Scientist: One aspartate stands out at this site, sitting in a loop while the rest lies on helices and strands. It belongs to our target, a DUF4440 domain-containing protein from Actinomycetes, possibly a single domain of it: MDGQITEFARRWAAAELAGDVGALEELLTEDFRAVGPRGFVLDKEGWLRRYREDLLLHDLFEWRQIEVRRYGSTAIVIGVQSQQSTYNGTDADGHFRMTQFLTRVDGRGWRLAGAHLSPISELSAV

The starting binder is a nanobody, numbered sequentially along its chain: QVQLVESGGGLVQAGGSLRLSCAASGSISSFTMMGWYRQAPGKQRELVAAIRRTGILNYADSVKGRFTLSRDNAKNTVYLQMNSLKPEDTAVYYCNVVYGTQYWGQGTQVTVSS

Folding the sequences together gives this model.
């Protein structure tokens, strides 16, 4: 697995957990777009506003089971985002399958250019 | 690279107090989040208390009013004052910080007997 992409994954997950707008400014491309688990499309400002306005708070945020496929200066990462969270006072716990689209700009490292989250249905224990 | 060393755990009777310390190998004013998680046997890890650089304090509902998170920048140390301890507070307590990525201490056992 590409060590620089693995390190990006750790830095991104930590920034999301902490609501670290400053770190996310550097980790996201300027034209970043994401589709959230309820189908809303957010740009970079919309993604960051959730933290800047103290709407989204994570008690737990894990990014695991990641699979990386690299295509030169781009990469696709699929993984599971698990969270115990509050959004504007309402329970936002969940597990989401997430696809990340990464790009590398010469001299700047890897950045998140796009993301798409889908909810993962709770599995019945057998 | 940040190293974290917890101390202050131990055995205490219900109603008692303990103060956990987490000494860091870097300036804690640089951390974007710092706090404590705990894990009891057979349970998932849960947040106990955290402070973000923005000043936002978050406590688990089960500890609000009993636990206080604080820090001493001169000593690069984060504290968790735990008062009115209950047997359900028994767990391994882990210091956690965010500085670029997450860092964890080794854990310190807290055991509250009835």
């Amino acid at each position: 697995m590409d060590g620089q992409i693995t390190e990006f994954a750790r830095r991104w997950a930590a920034a999301e957990l902490a609501g670290d707008v400053g770190a996310l400014e550097e980790l996201l491309t300027e034209d970043f777009r994401a589709v959230g688990p309820r189908g809303f499309v957010l740009d970079k400002e919309g993604w960051l506003r959730r933290y800047r306005e103290d709407l989204l708070l994570h008690d737990l945020f894990e990014w695991r089971q990641i699979e990386v496929r690299r295509y030169g200066s781009t990469a696709i990462v699929i993984g599971v985002q698990s969270q115990q969270s509050t959004y504007n006072g309402t329970d936002a716990d969940g597990h989401f399958r997430m696809t990340q689209f990464l790009t590398r700009v010469d001299g700047r490292g890897w950045r998140l250019a796009g993301a798409h989250l889908s909810p993962i249905s709770e599995l019945s224990a057998v | 690279q940040v190293q974290l060393v917890e101390s202050g755990g131990g055995l205490v009777q219900a109603g008692g107090s303990l103060r956990l310390s987490c000494a860091a190998s870097g300036s804690i004013s640089s951390f974007t989040m710092m706090g404590w998680y705990r894990q009891a046997p057979g349970k998932q890890r849960e947040l106990v208390a955290a402070i973000r650089r923005t000043g936002i304090l978050n406590y688990a509902d089960s500890v609000k009013g009993r636990f206080t998170l604080s820090r001493d920048n001169a000593k690069n140390t984060v504290y968790l004052q735990m008062n009115s301890l209950k047997p359900e507070d028994t767990a391994v307590y882990y210091c956690n910080v965010v500085y670029g990525t997450q860092y964890w201490g080794q854990g310190t056992q807290v055991t509250v007997s009835s």

Colleague: That aspartate is the target's D20. Nearby, the target presents a helical stretch with R10, R11, A14, L17 and A18, and a strand running from L57 to F61. All the structures and binding effects here come from computation, not measurement.

Scientist: Each step mutates the parent sequence, meaning the best design so far. How does predicted affinity change with T32P in CDR1, plus T54D and I56K in CDR2?

Colleague: Predicted affinity falls sharply. In the parent, the binder's T32 hydrogen-bonds to the target's D20, I56 rests against the target's D54, and T54 has no steady contact. The variant has no reliable pose, and with the mutations arriving together, none can be singled out.

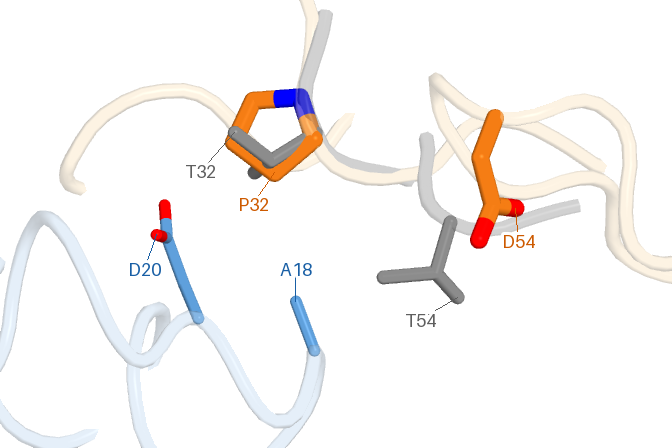
T32P and T54D overlaid on the parent's pose near the target's A18 and D20, with old side chains gray, new ones orange and target residues blue. In every panel, a dashed line is a polar contact in that particular model; a bond that most other predictions lack is treated as absent in the text.

Scientist: Where does V98E, in CDR3, belong: stronger binder, weaker binder or no change?

Colleague: A much weaker binder, by prediction. V98 lies against the target's A14 and A18, and with glutamate the model cannot place the nanobody confidently. Alanines offer nothing to compensate a charge, so this patch probably needs a nonpolar partner.

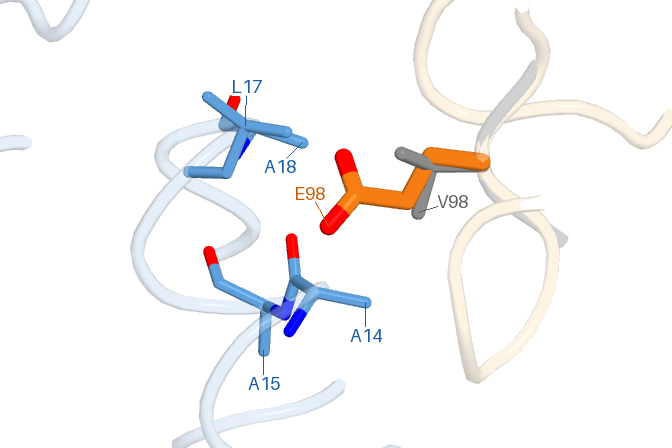
V98E overlaid on the parent's pose, with the target's A14, A15, L17 and A18.

Scientist: What would you expect R52L, in CDR2, to do to binding?

Colleague: Probably weaken it greatly. R52 hydrogen-bonds to the target's backbone at L17, A18 and H58 and leans on L57, linking helix and strand. Leucine's side chain cannot donate hydrogen bonds, which may be why no convincing pose remains.

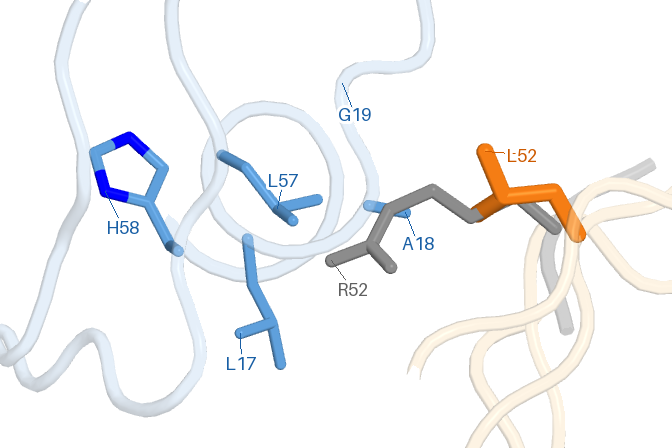
R52L overlaid on the parent's pose, with the target's L17, A18, L57 and H58.

Scientist: Does G100A, in CDR3, weaken or strengthen binding?

Colleague: It weakens predicted binding severely, leaving the pose uncertain. G100 only grazes the target's R11 and A14, so lost contacts hardly explain it. Perhaps the loop needs a backbone shape that glycine allows, or lacks room for even a methyl group.

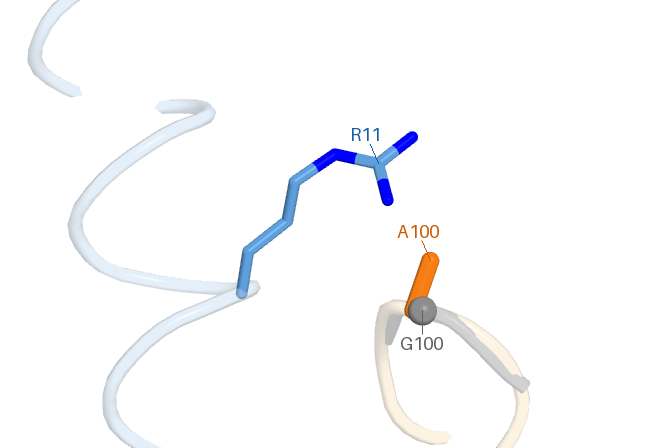
G100A overlaid on the parent's pose beside the target's R11.

Scientist: How does R52Q look for binding?

Colleague: Very poor; predicted binding collapses, with no dependable pose. Glutamine can donate hydrogen bonds, but it is shorter than arginine and neutral. I infer that polarity alone is insufficient to span the target's backbone from L17 and A18 to H58.

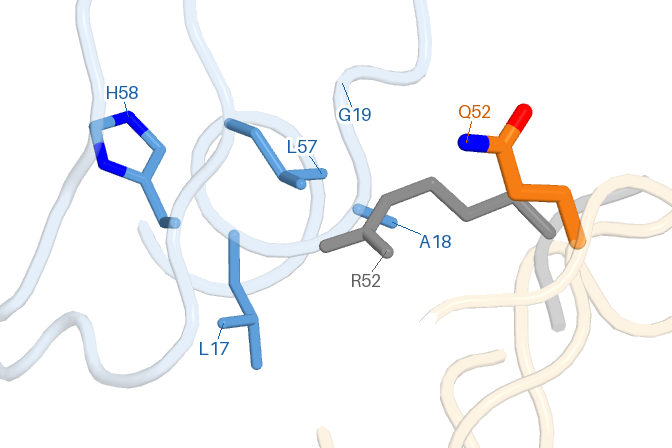
R52Q overlaid on the parent's pose, with the target's L17, A18, L57 and H58.

Scientist: Describe the effect of R53K and N58D in CDR2, together with G100A.

Colleague: Predicted affinity drops steeply, and the placement becomes unreliable. The binder's R53 only skims the target's D20, while N58 touches L57 and hydrogen-bonds to D59. An aspartate there might repel D59, but G100A is already very damaging alone, so we cannot judge the other two mutations.

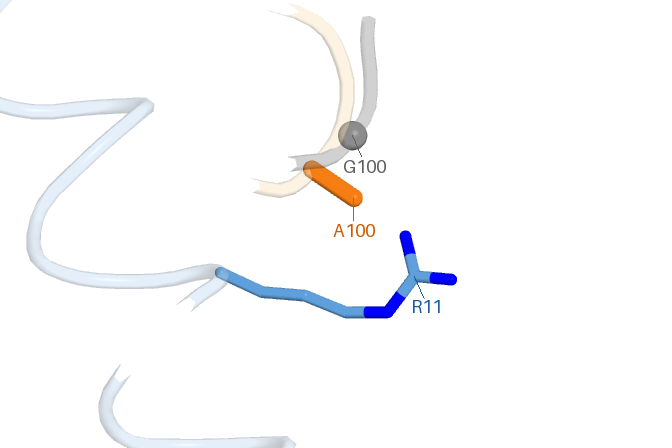
G100A from this combination, overlaid on the parent's pose beside the target's R11.

Scientist: Is N58S alone stronger, weaker or unchanged?

Colleague: Stronger, in the prediction. Serine gives up asparagine's contact with the target's L57 and its hydrogen bond to D59, which it now just brushes. Those contacts don't explain the gain, though a smaller side chain may let the surfaces settle together. N58S joins the parent sequence.

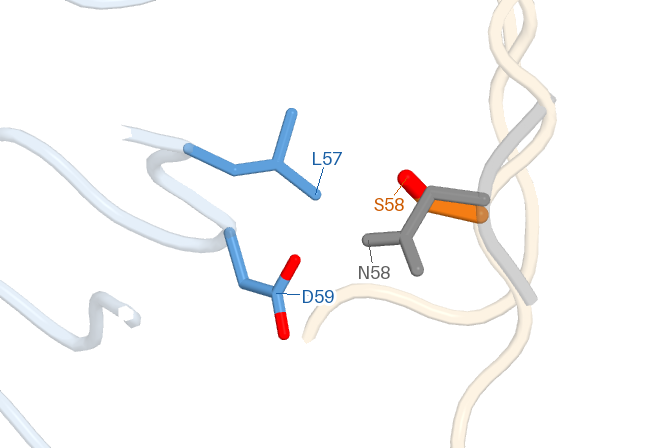
N58S with the target's L57 and D59.

Scientist: What do you expect from adding I56K by itself?

Colleague: Probably much weaker binding. In this parent, I56 sits against the target's D54 and L57, and the lysine variant finds no trustworthy pose. The contacts offer no clear reason, since lysine could in principle pair with an aspartate. The result speaks only for this background.

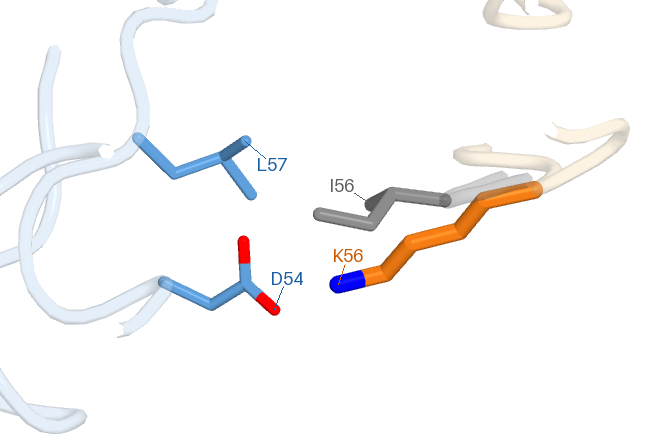
I56K overlaid on the parent's pose, with the target's D54 and L57.

Scientist: Does Q102G, in CDR3, strengthen binding or weaken it?

Colleague: It weakens it greatly in the model, which no longer settles on a pose. Q102 covers the target's A14 and L17. Glycine removes that side chain and loosens the backbone, and either effect could be costly.

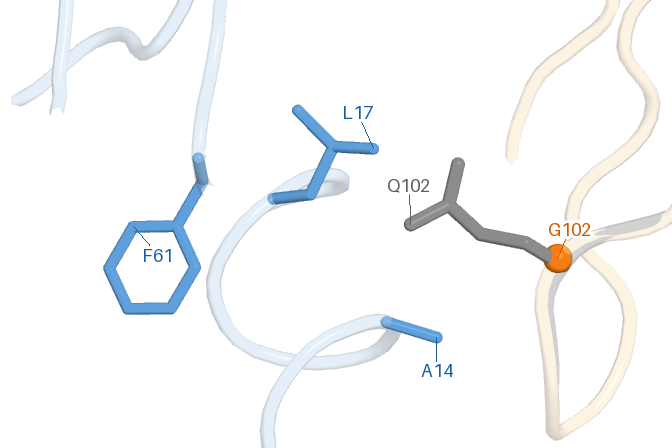
Q102G overlaid on the parent's pose, with the target's A14, L17 and F61.

Scientist: And how does T32F look?

Colleague: Poor, with a large predicted loss. T32 nestles against the target's D20, though without a hydrogen bond in this parent. Phenylalanine yields no credible pose, plausibly because its ring is too bulky beside that loop.

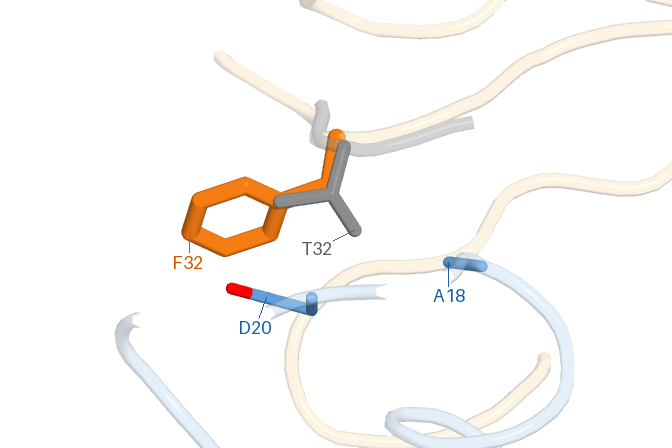
T32F overlaid on the parent's pose, with the target's A18 and D20.

Scientist: What happens to predicted affinity with R52D?

Colleague: It plunges, and the pose is unresolved. Here R52 hydrogen-bonds to the target's backbone at L17 and H58. Backbone carbonyls welcome a positive donor, whereas aspartate is a short, negative acceptor. That fits the leucine and glutamine results.

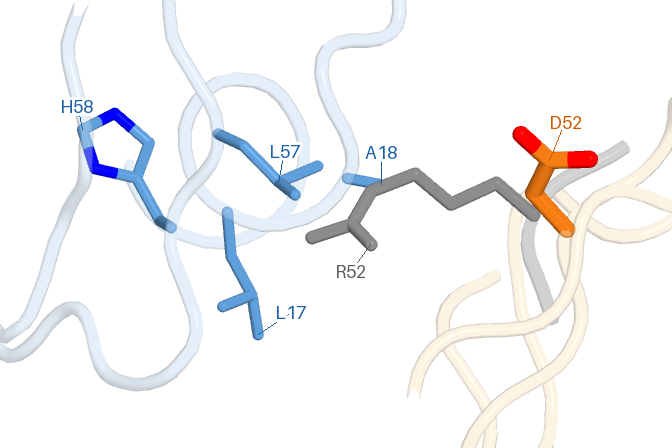
R52D overlaid on the parent's pose, with the target's L17, A18, L57 and H58.

Scientist: Classify S58I combined with G100R and T101E in CDR3.

Colleague: A far weaker predicted binder, with no secure placement. The original residues make only glancing contacts: S58 with the target's D59, G100 with R11 and A14, and T101 with R10, R11 and A14. G100R is a suspect, given the alanine result and the target's nearby arginines, but this step doesn't isolate it.

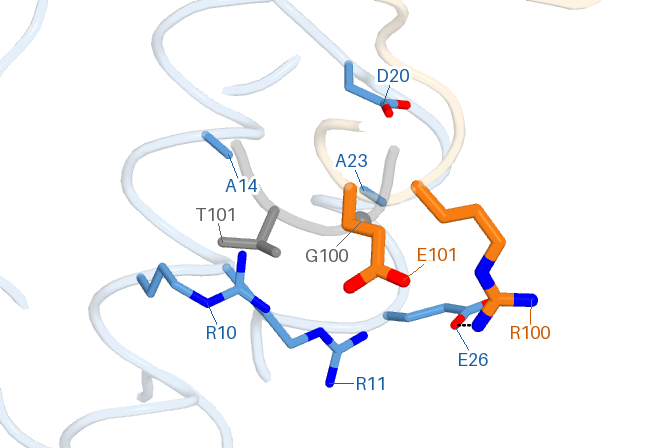
G100R and T101E, with target residues including R10, R11, A14 and D20.

Scientist: What should I56R do to binding strength?

Colleague: Probably weaken it. Like isoleucine, arginine lies against the target's D54 and L57, and it adds a salt bridge to D54 and a hydrogen bond to that residue's backbone. The contacts don't account for the decline. Charged groups must shed water to pair, so a new salt bridge need not be a net gain.

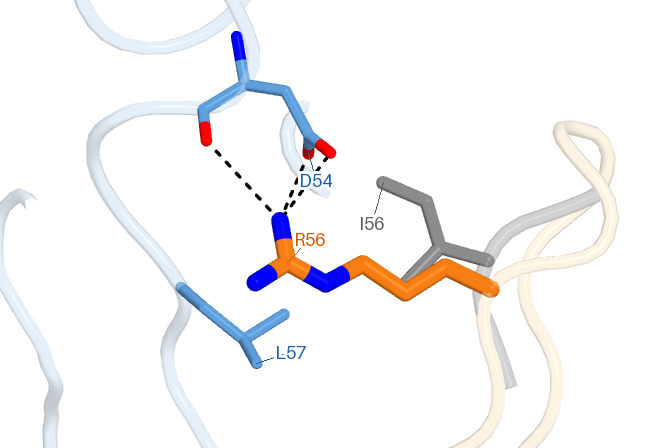
I56R with the target's D54 and L57.

Scientist: Does combining M34T, in CDR1, with I56K and T101E weaken or strengthen binding?

Colleague: It strengthens predicted binding, and all three mutations enter the parent sequence. Where T101 made only light contact, E101 presses against the target's R10 and R11 and forms a salt bridge with R10, despite the like charge of E7 nearby. K56 keeps the contact with L57 but loses D54, and position 34 has no steady target contact before or after.

The salt bridge is an appealing explanation, but no variant isolates it. Both I56K and T101E appeared in much weaker predicted binders earlier, so their surroundings evidently matter.

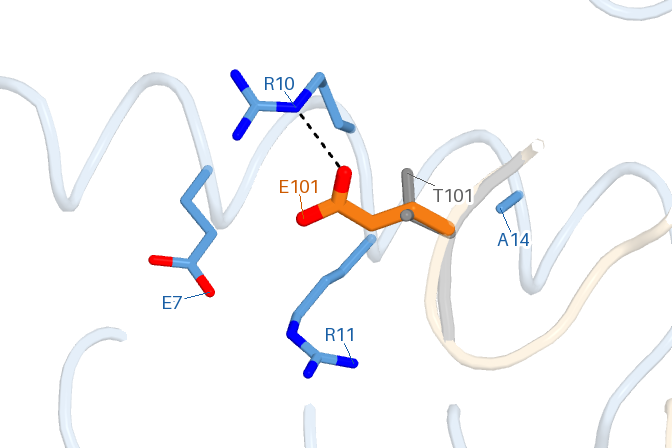
T101E with the target's E7, R10, R11 and A14.

Scientist: How do R52L, S58Y and E101S look together?

Colleague: Very poor; modelled binding deteriorates and no firm pose emerges. The variant removes R52's backbone hydrogen bonds and E101's salt bridge to the target's R10, and puts a large ring where S58 skims L57 and D59. R52L could suffice, judging by its earlier effect alone.

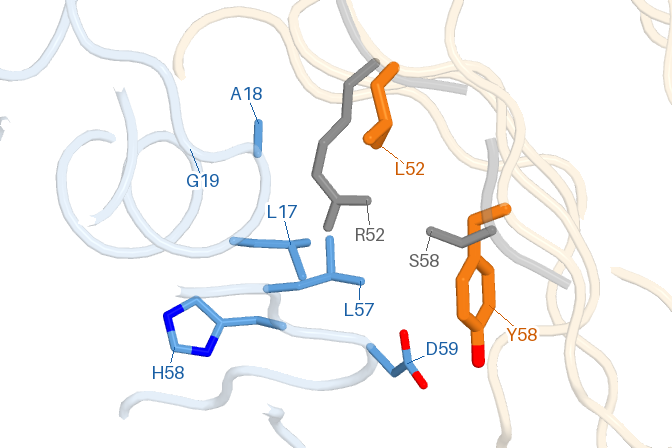
R52L and S58Y overlaid on the parent's pose, with target residues including L17, A18, L57, H58 and D59.

Scientist: Describe the change from T32P alone.

Colleague: Predicted affinity rises, and T32P is carried forward. Proline rests on the target's D20 just as threonine does, so the contacts show no obvious cause. Its compact ring may fit while steadying CDR1. Appearing in the poorly scoring opening combination evidently doesn't rule a mutation out.

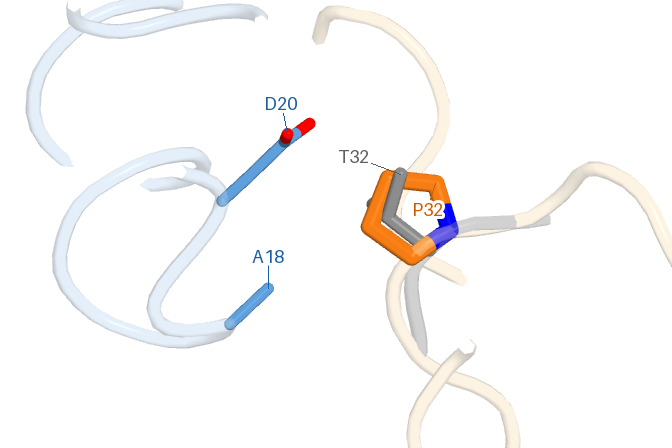
T32P with the target's A18 and D20.

Scientist: Which bin for M33L, in CDR1: stronger, weaker or no change?

Colleague: Essentially no predicted change. Methionine and leucine both lie against the target's L17 and A18, suggesting that either nonpolar side chain can cover this patch. The parent sequence keeps M33.

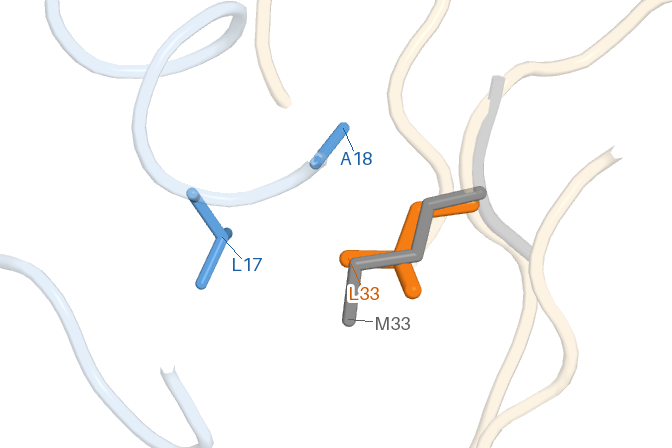
M33L with the target's L17 and A18.

Scientist: What would you expect from R52L alone in the present parent?

Colleague: Probably far weaker binding. This time there is a pose to inspect, and leucine scarcely reaches the target's A18. The backbone hydrogen bonds to L17, A18 and H58 are gone, as is the contact with L57. The gains elsewhere apparently cannot make up for arginine.

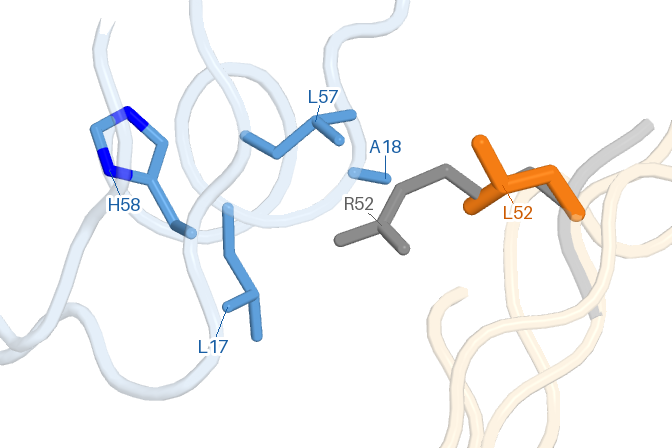
R52L with the target's L17, A18, L57 and H58.

Scientist: Do P32L, S58L and V98E together weaken or strengthen binding?

Colleague: They weaken predicted binding heavily, leaving no reliable pose. Leucines replace P32, beside the target's D20, and S58, at the edge of L57, while glutamate again faces A14 and A18. V98E may be enough, given its earlier result, so the leucines cannot be assessed separately.

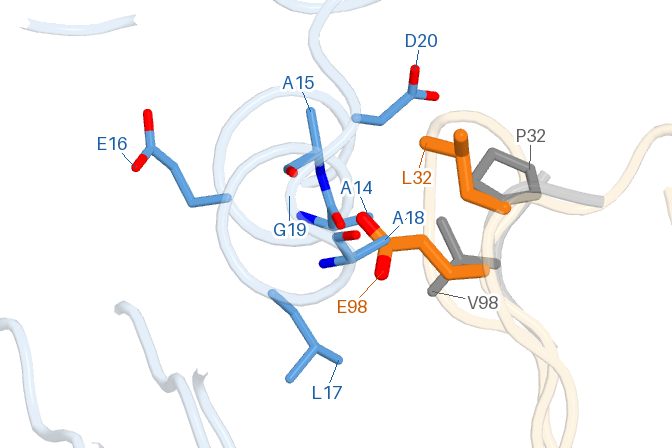
P32L and V98E overlaid on the parent's pose, with target residues including A14, A18 and D20.

Scientist: Which design comes out best overall?

Colleague: The one carrying T32P, M34T, I56K, N58S and T101E. It is predicted to bind far better than the starting nanobody, with a confidently modelled interface: QVQLVESGGGLVQAGGSLRLSCAASGSISSFPMTGWYRQAPGKQRELVAAIRRTGKLSYADSVKGRFTLSRDNAKNTVYLQMNSLKPEDTAVYYCNVVYGEQYWGQGTQVTVSS

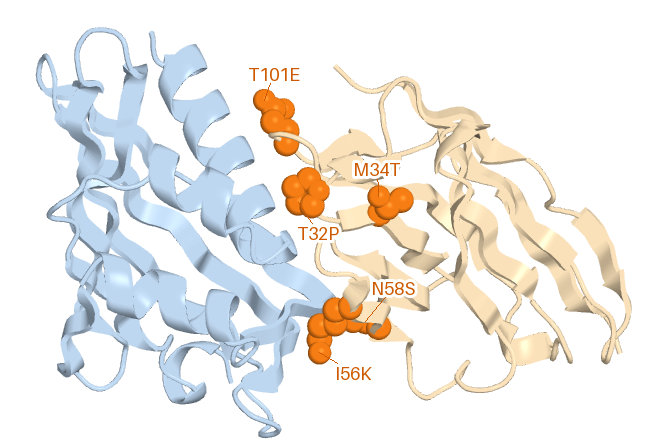
The whole final complex, with the target pale blue, the binder pale orange and side chains that differ from the start as orange spheres.

Scientist: So what does this target want from a binder?

Colleague: The predictions favor arginine at binder position 52, reaching the target's backbone at L17, A18 and H58. They also favor covering the target's A14, L17 and A18 with methionine or leucine at 33, valine at 98 and glutamine at 102. Glycine is preferred at 100, serine over asparagine at 58, and proline at 32 against the target's D20.

Around that core, the best model pairs the binder's R53 with D20 and E101 with R10, and lays K56 on L57, although their individual benefits are unproven. From the framework, Y37 hydrogen-bonds to the target's D59 backbone and touches L60, while L47 rests on D59.

The predictions argue against replacing R52, putting a negative charge at 98, adding a side chain at 100, stripping the one at 102, or placing a bulky aromatic ring at 32. At 56, they disfavor arginine and support lysine only in company with M34T and T101E.